The binder, a nanobody, covered a largely helical surface of an SCP2 domain-containing protein from Betaproteobacteria, where hydrophobic side chains lay among acidic and basic ones. All structures and outcomes here were computed, not measured. Residues are numbered sequentially along each chain, without an antibody numbering scheme.

Target sequence: MNAFPELPWFRAYAAALEKDADFRANCRWFRGRVAFRVDGQACTVAFDDGMVTGVEEGMQGAEYVLSAPRSCWDRLLHADITLLRLYRAGELDIRGRNTEIMKNWKALFWIAEGMKLVAGSGRKD

Starting nanobody: QVQLVESGGGLVQAEGSLRLSCLVSGDDFSMSLKGWYRQAPGKQREFVARILTGRVIRYADSVRGRFTISKDNSKKTLYLQMGSLQPEDTAVYYCRLVLSDDYWGQGTQVTVSS

Co-folded model of the target and the binder:
Amino acid sequence: MNAFPELPWFRAYAAALEKDADFRANCRWFRGRVAFRVDGQACTVAFDDGMVTGVEEGMQGAEYVLSAPRSCWDRLLHADITLLRLYRAGELDIRGRNTEIMKNWKALFWIAEGMKLVAGSGRKD
Amino acid sequence: QVQLVESGGGLVQAEGSLRLSCLVSGDDFSMSLKGWYRQAPGKQREFVARILTGRVIRYADSVRGRFTISKDNSKKTLYLQMGSLQPEDTAVYYCRLVLSDDYWGQGTQVTVSS
């Protein structure tokens, strides 16, 4: 069983994301490293032209960092809520160059929403 | 700025069918979480069906196998096909969009007679 936010979970996420038609349609030009920081723990997923090219523990020089407490991530994964709502409420932080975040907002949205593809397959606490 | 208008409700005999529609105005349709809820008299509003991405669909246990949620992004319309209707399905049905905020329609009445 792959437990969020462990590395095996993010590898399953990457595999599911590459097969998702919405991700491919909306992220086919995205390039960058996106870190998912869960409390004091992080994993980084690397993208090139909408393909996942790496999944590694840690921050790994990420250009985009999505940070939140575990409870906030659990809401994104399992509740009727979106990345945008959590961000506007100040519960989830998005760090990176502002111009790049604005340019790639839709990609970041689909990248985060893609985590729902794996929701319910991980361990619950 | 986002408005939702339900239609397709009405009176139907038990075991009948209805198709509900929810027309969305605004540019948020494709990126929103979309769903249907219902409220029977004297009861709390309850979840019926939800569609996230084009592949992730969830149903309440009470409607699984009888109801089908779908969408048409080009028409900005969410649908609920309701089959094998029973009197306990009688309720006001609401569509819901979730993005940065919650948006609710005004509701459409479905009445199932025995």

At the start, CDR1 lay against target D80–T82, K106 and F109. CDR2 reached target D20, D22, D80, W110, K116 and L117, and CDR3 met target D80, T82, L84, R85 and R88. Each variant was compared with the parent sequence, the best design up to that point.

The CDR2 edit L52Q scored level with the parent sequence. Leucine had packed against target K116, whereas glutamine found no lasting partner. Binder T53 gained a hydrogen bond to target E113, perhaps compensating. L52 stayed.

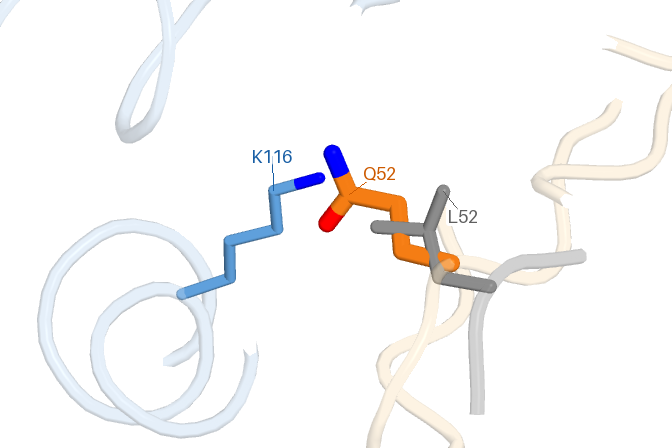
L52Q near target K116, with the old side chain gray, the new one orange and target residues blue. Here and below, any dashes link polar atoms that lie close in one sampled model; a bond that most other predictions lack is treated as absent in the text.

D101E, in CDR3, made no real predicted difference and was dropped. The longer acid gave up aspartate's salt bridge with target R88 and only grazed R85 and R88, while binder L33 picked up target K116.

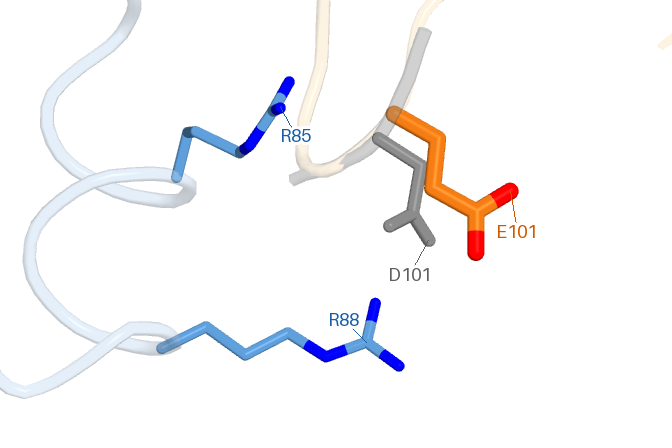
D101E with target R85 and R88.

With R58Q in CDR2, the variant was predicted to bind worse. Arginine had only brushed target H78 and K116, yet the variant could not be placed reliably. Such faint contacts do not explain the loss, and R58 stayed.

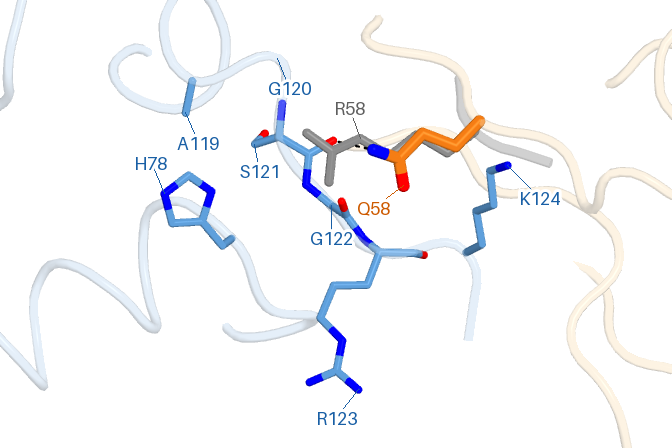
R58Q with target H78 and A119–K124.

L52D with R58W also scored below the parent sequence. The pair put a charge where leucine had met target K116 and a bulky ring in place of arginine. No dependable pose emerged, and either edit could have been responsible.

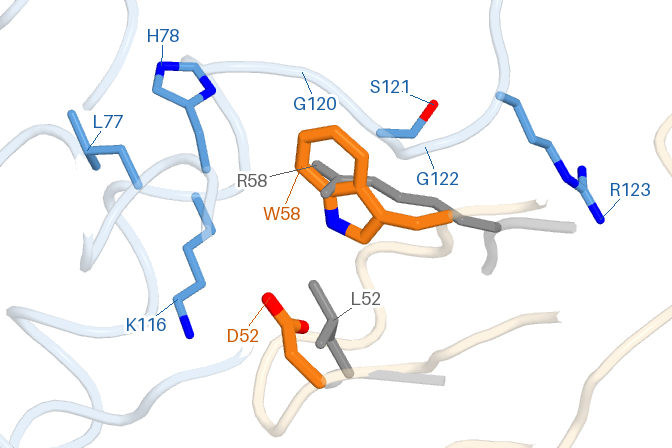
L52D and R58W with target residues including L77, H78 and K116.

The CDR1 edit L33P brought a large predicted loss. Leucine had rested on target D80, I81 and T82, and the variant had no convincing pose. Proline is shorter and lacks a backbone NH, so it may have both removed packing and distorted the binder.

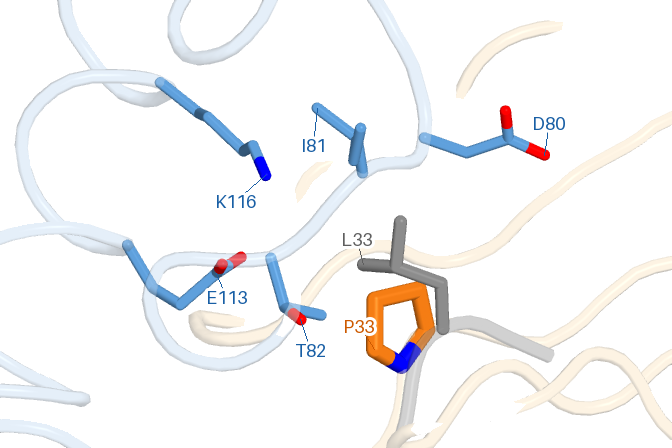
L33P with target D80–T82, E113 and K116.

L99W, in CDR3, left the modelled interface about as good as before. Tryptophan kept the backbone hydrogen bond to target T82 and the packing on L84, and also reached W105 and F109. The site evidently had room for a large ring, but L99 was retained.

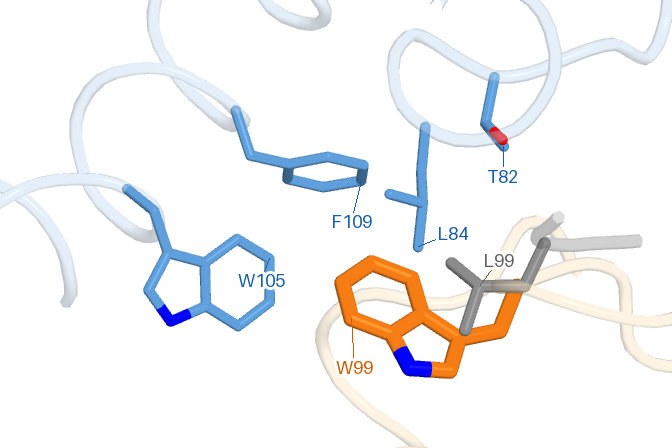
L99W with target T82, L84, W105 and F109.

T53H with L99A scored far below the parent sequence. Threonine had sat against target D22 and W110, and leucine against L84. Crowding by histidine or lost hydrophobic contact at alanine could account for it, but the variant's pose was too uncertain to tell.

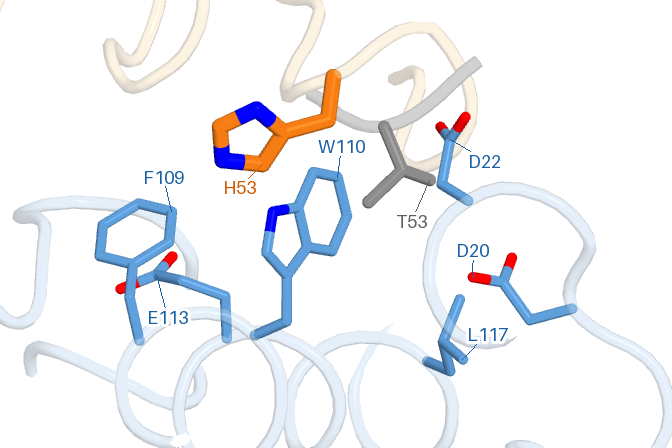
T53H with target residues including D22, W110 and E113.

R50L, in CDR2, produced a large predicted gain. Arginine had formed a salt bridge with target D80, while leucine scarcely met A79. The binder shifted, and its R96 also let go of target D80. In exchange, binder D28 paired with target K106, and binder S30 hydrogen-bonded to target N26. The long arginine may have held the nanobody in a less favorable position despite its attractive charge. This variant became the parent sequence.

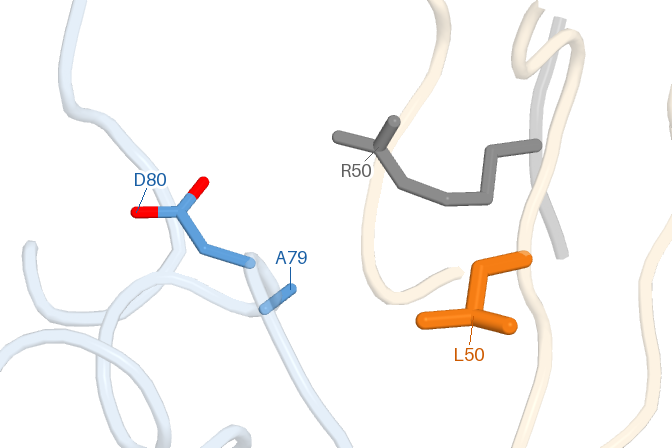
R50L with target A79 and D80.

After G54S in CDR2, the modelled interface deteriorated. Both residues only skimmed target D22, but the pose moved, undoing the bonds from binder D28 and S30 to target K106 and N26. The turn may have relied on glycine's backbone freedom, and G54 stayed.

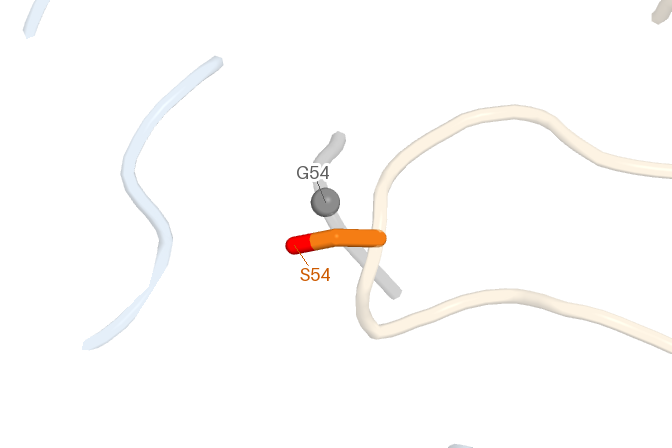
G54S, with no target residue near enough to be drawn.

The neighboring edit R55S was expected to give a stronger binder. Arginine had leaned on target L117, whereas serine lay loosely near D20 and L117. Binder L33 gained target E113, and binder R58 reached target G120 and S121. Removing a bulky charged side chain perhaps let the loop settle. The edit was carried forward.

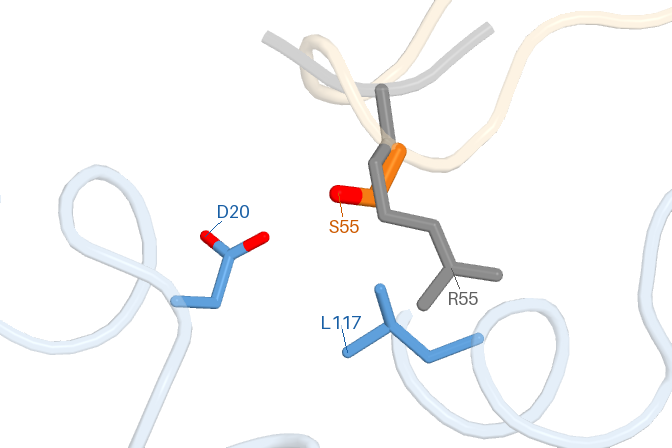
R55S with target D20 and L117.

S32T with L99S was predicted to bind far worse. Binder position 32 merely traded a glancing contact with target W110 for one with F109. L99 had by now packed on target K106 and F109 and bonded through its backbone to W105, while serine offered only a backbone bond to T82. The binder's contacts with target N26 went too. Lost hydrophobic bulk was a plausible cause, though the edits were not separated.

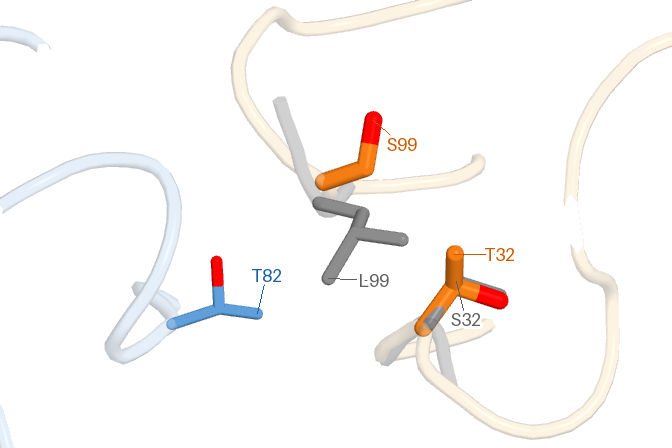
L99S and S32T with target T82, the old binder overlaid on the new pose.

D102E, in CDR3, scored on a par with the parent sequence and was set aside. Glutamate made a salt bridge with target R85, where aspartate had hardly reached L84 and R88. Binder R58 lost target G120 and S121, possibly cancelling any benefit.

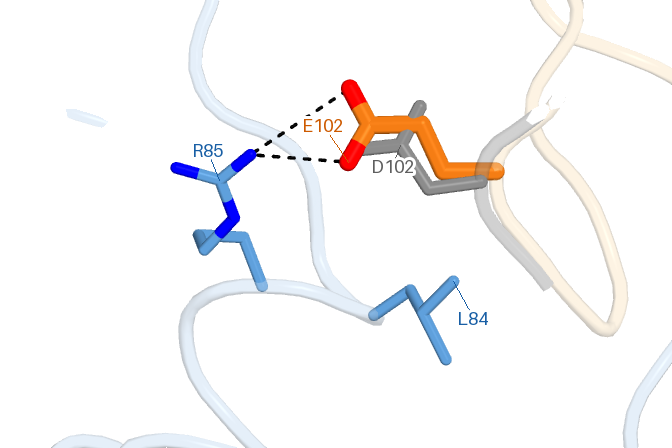
D102E with target L84 and R85.

L33P, made on the updated parent sequence, scored far below it. Leucine had now been lying against target T82, F109 and E113, and again the variant could not be positioned with confidence. Proline seemed unsuitable in either arrangement.

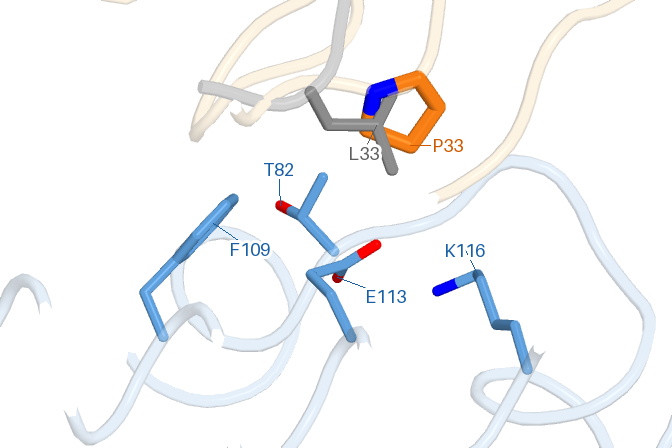
L33P with target T82, F109, E113 and K116.

L52Y was expected to make a much weaker binder. Leucine had packed on target W110 and E113. Tyrosine instead hydrogen-bonded to target D80 and leaned on K116, in a shifted pose that lost N26. The ring was probably too large for the space leucine had come to occupy.

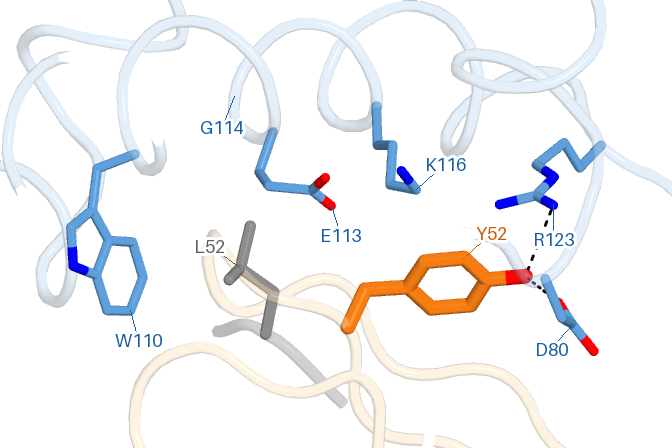
L52Y with target residues including D80, W110, E113 and K116.

With S30Q in CDR1 and V98E in CDR3, the modelled interface deteriorated sharply. Glutamine lay on target W110, abandoning serine's hydrogen bonds to N26. Glutamate formed a salt bridge with target R85 but gave up valine's hydrophobic contact with L84 and F109. The pose changed, and neither edit could be singled out.

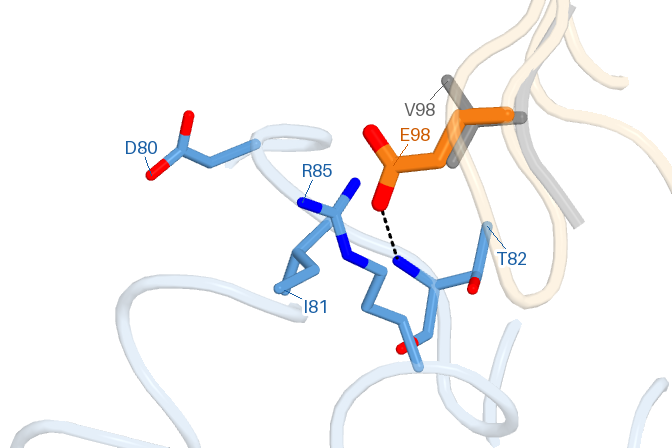
V98E with target D80–T82 and R85, the old binder overlaid on the new pose.

S100G, in CDR3, led to a large predicted loss. Its backbone hydrogen bond moved from target R88 to R85, and distant CDR1 lost target N26. Glycine may have loosened a loop that set the position of the whole binder.

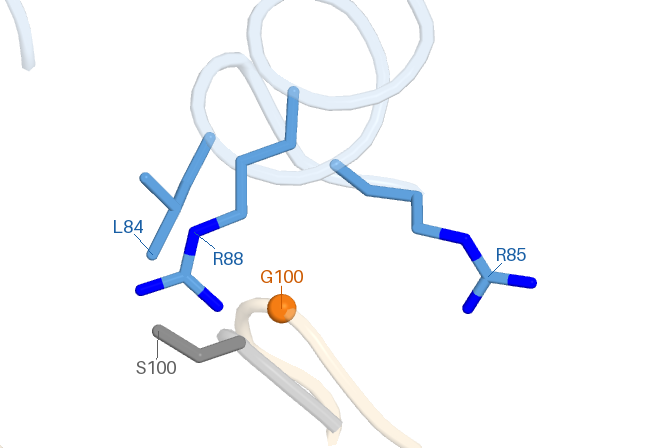
S100G with target L84, R85 and R88, the old binder overlaid on the new pose.

V56L in CDR2, together with D102E, improved the modelled interface, and both edits were kept. Like valine, leucine packed on target K116 and L117, and glutamate again paired with target R85. Binder Y37 gained packing on target D80, although binder S30 lost its bonds to target N26. Because D102E alone had been neutral on this parent sequence, the gain probably came from leucine filling the site better, alone or in combination.

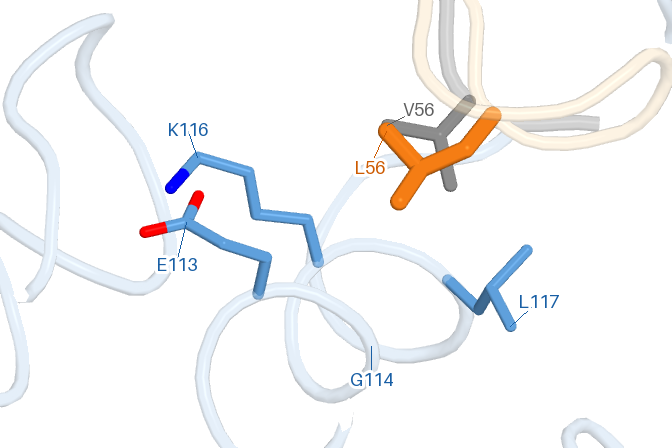
V56L with target E113, G114, K116 and L117.

The best design carried R50L, R55S, V56L and D102E. It had a confidently modelled interface and was predicted to bind far better than the starting nanobody.

Final nanobody: QVQLVESGGGLVQAEGSLRLSCLVSGDDFSMSLKGWYRQAPGKQREFVALILTGSLIRYADSVRGRFTISKDNSKKTLYLQMGSLQPEDTAVYYCRLVLSDEYWGQGTQVTVSS

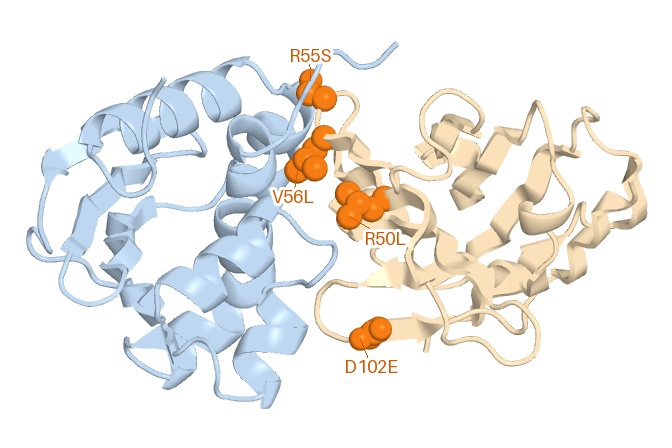
The final complex, with the target pale blue, the binder pale orange and the changed side chains as orange spheres.

The predictions favored hydrophobic binder side chains across the middle of this surface: L33, V98 and L99 around target F109, L52 against target W110, and leucine at 56 on target K116 and L117. Target D80 was better served by binder Y37, F47 and L50 than by a salt bridge from position 50. Around the rim, binder acids at 28, 101 and 102 met target K106, R88 and R85, though an added salt bridge did not by itself ensure a gain. Binder M31 covered target N26 and K106, T53 met target D20, D22 and W110, and R58 bonded to the backbone of target L77 and K116.

The models also preferred glycine at binder position 54 and serine at 55 and 100. They argued against proline at 33, tyrosine at 52 and replacing R58. Less certainly, since those edits came in pairs, they disfavored a small residue at 99 or a charge at 98.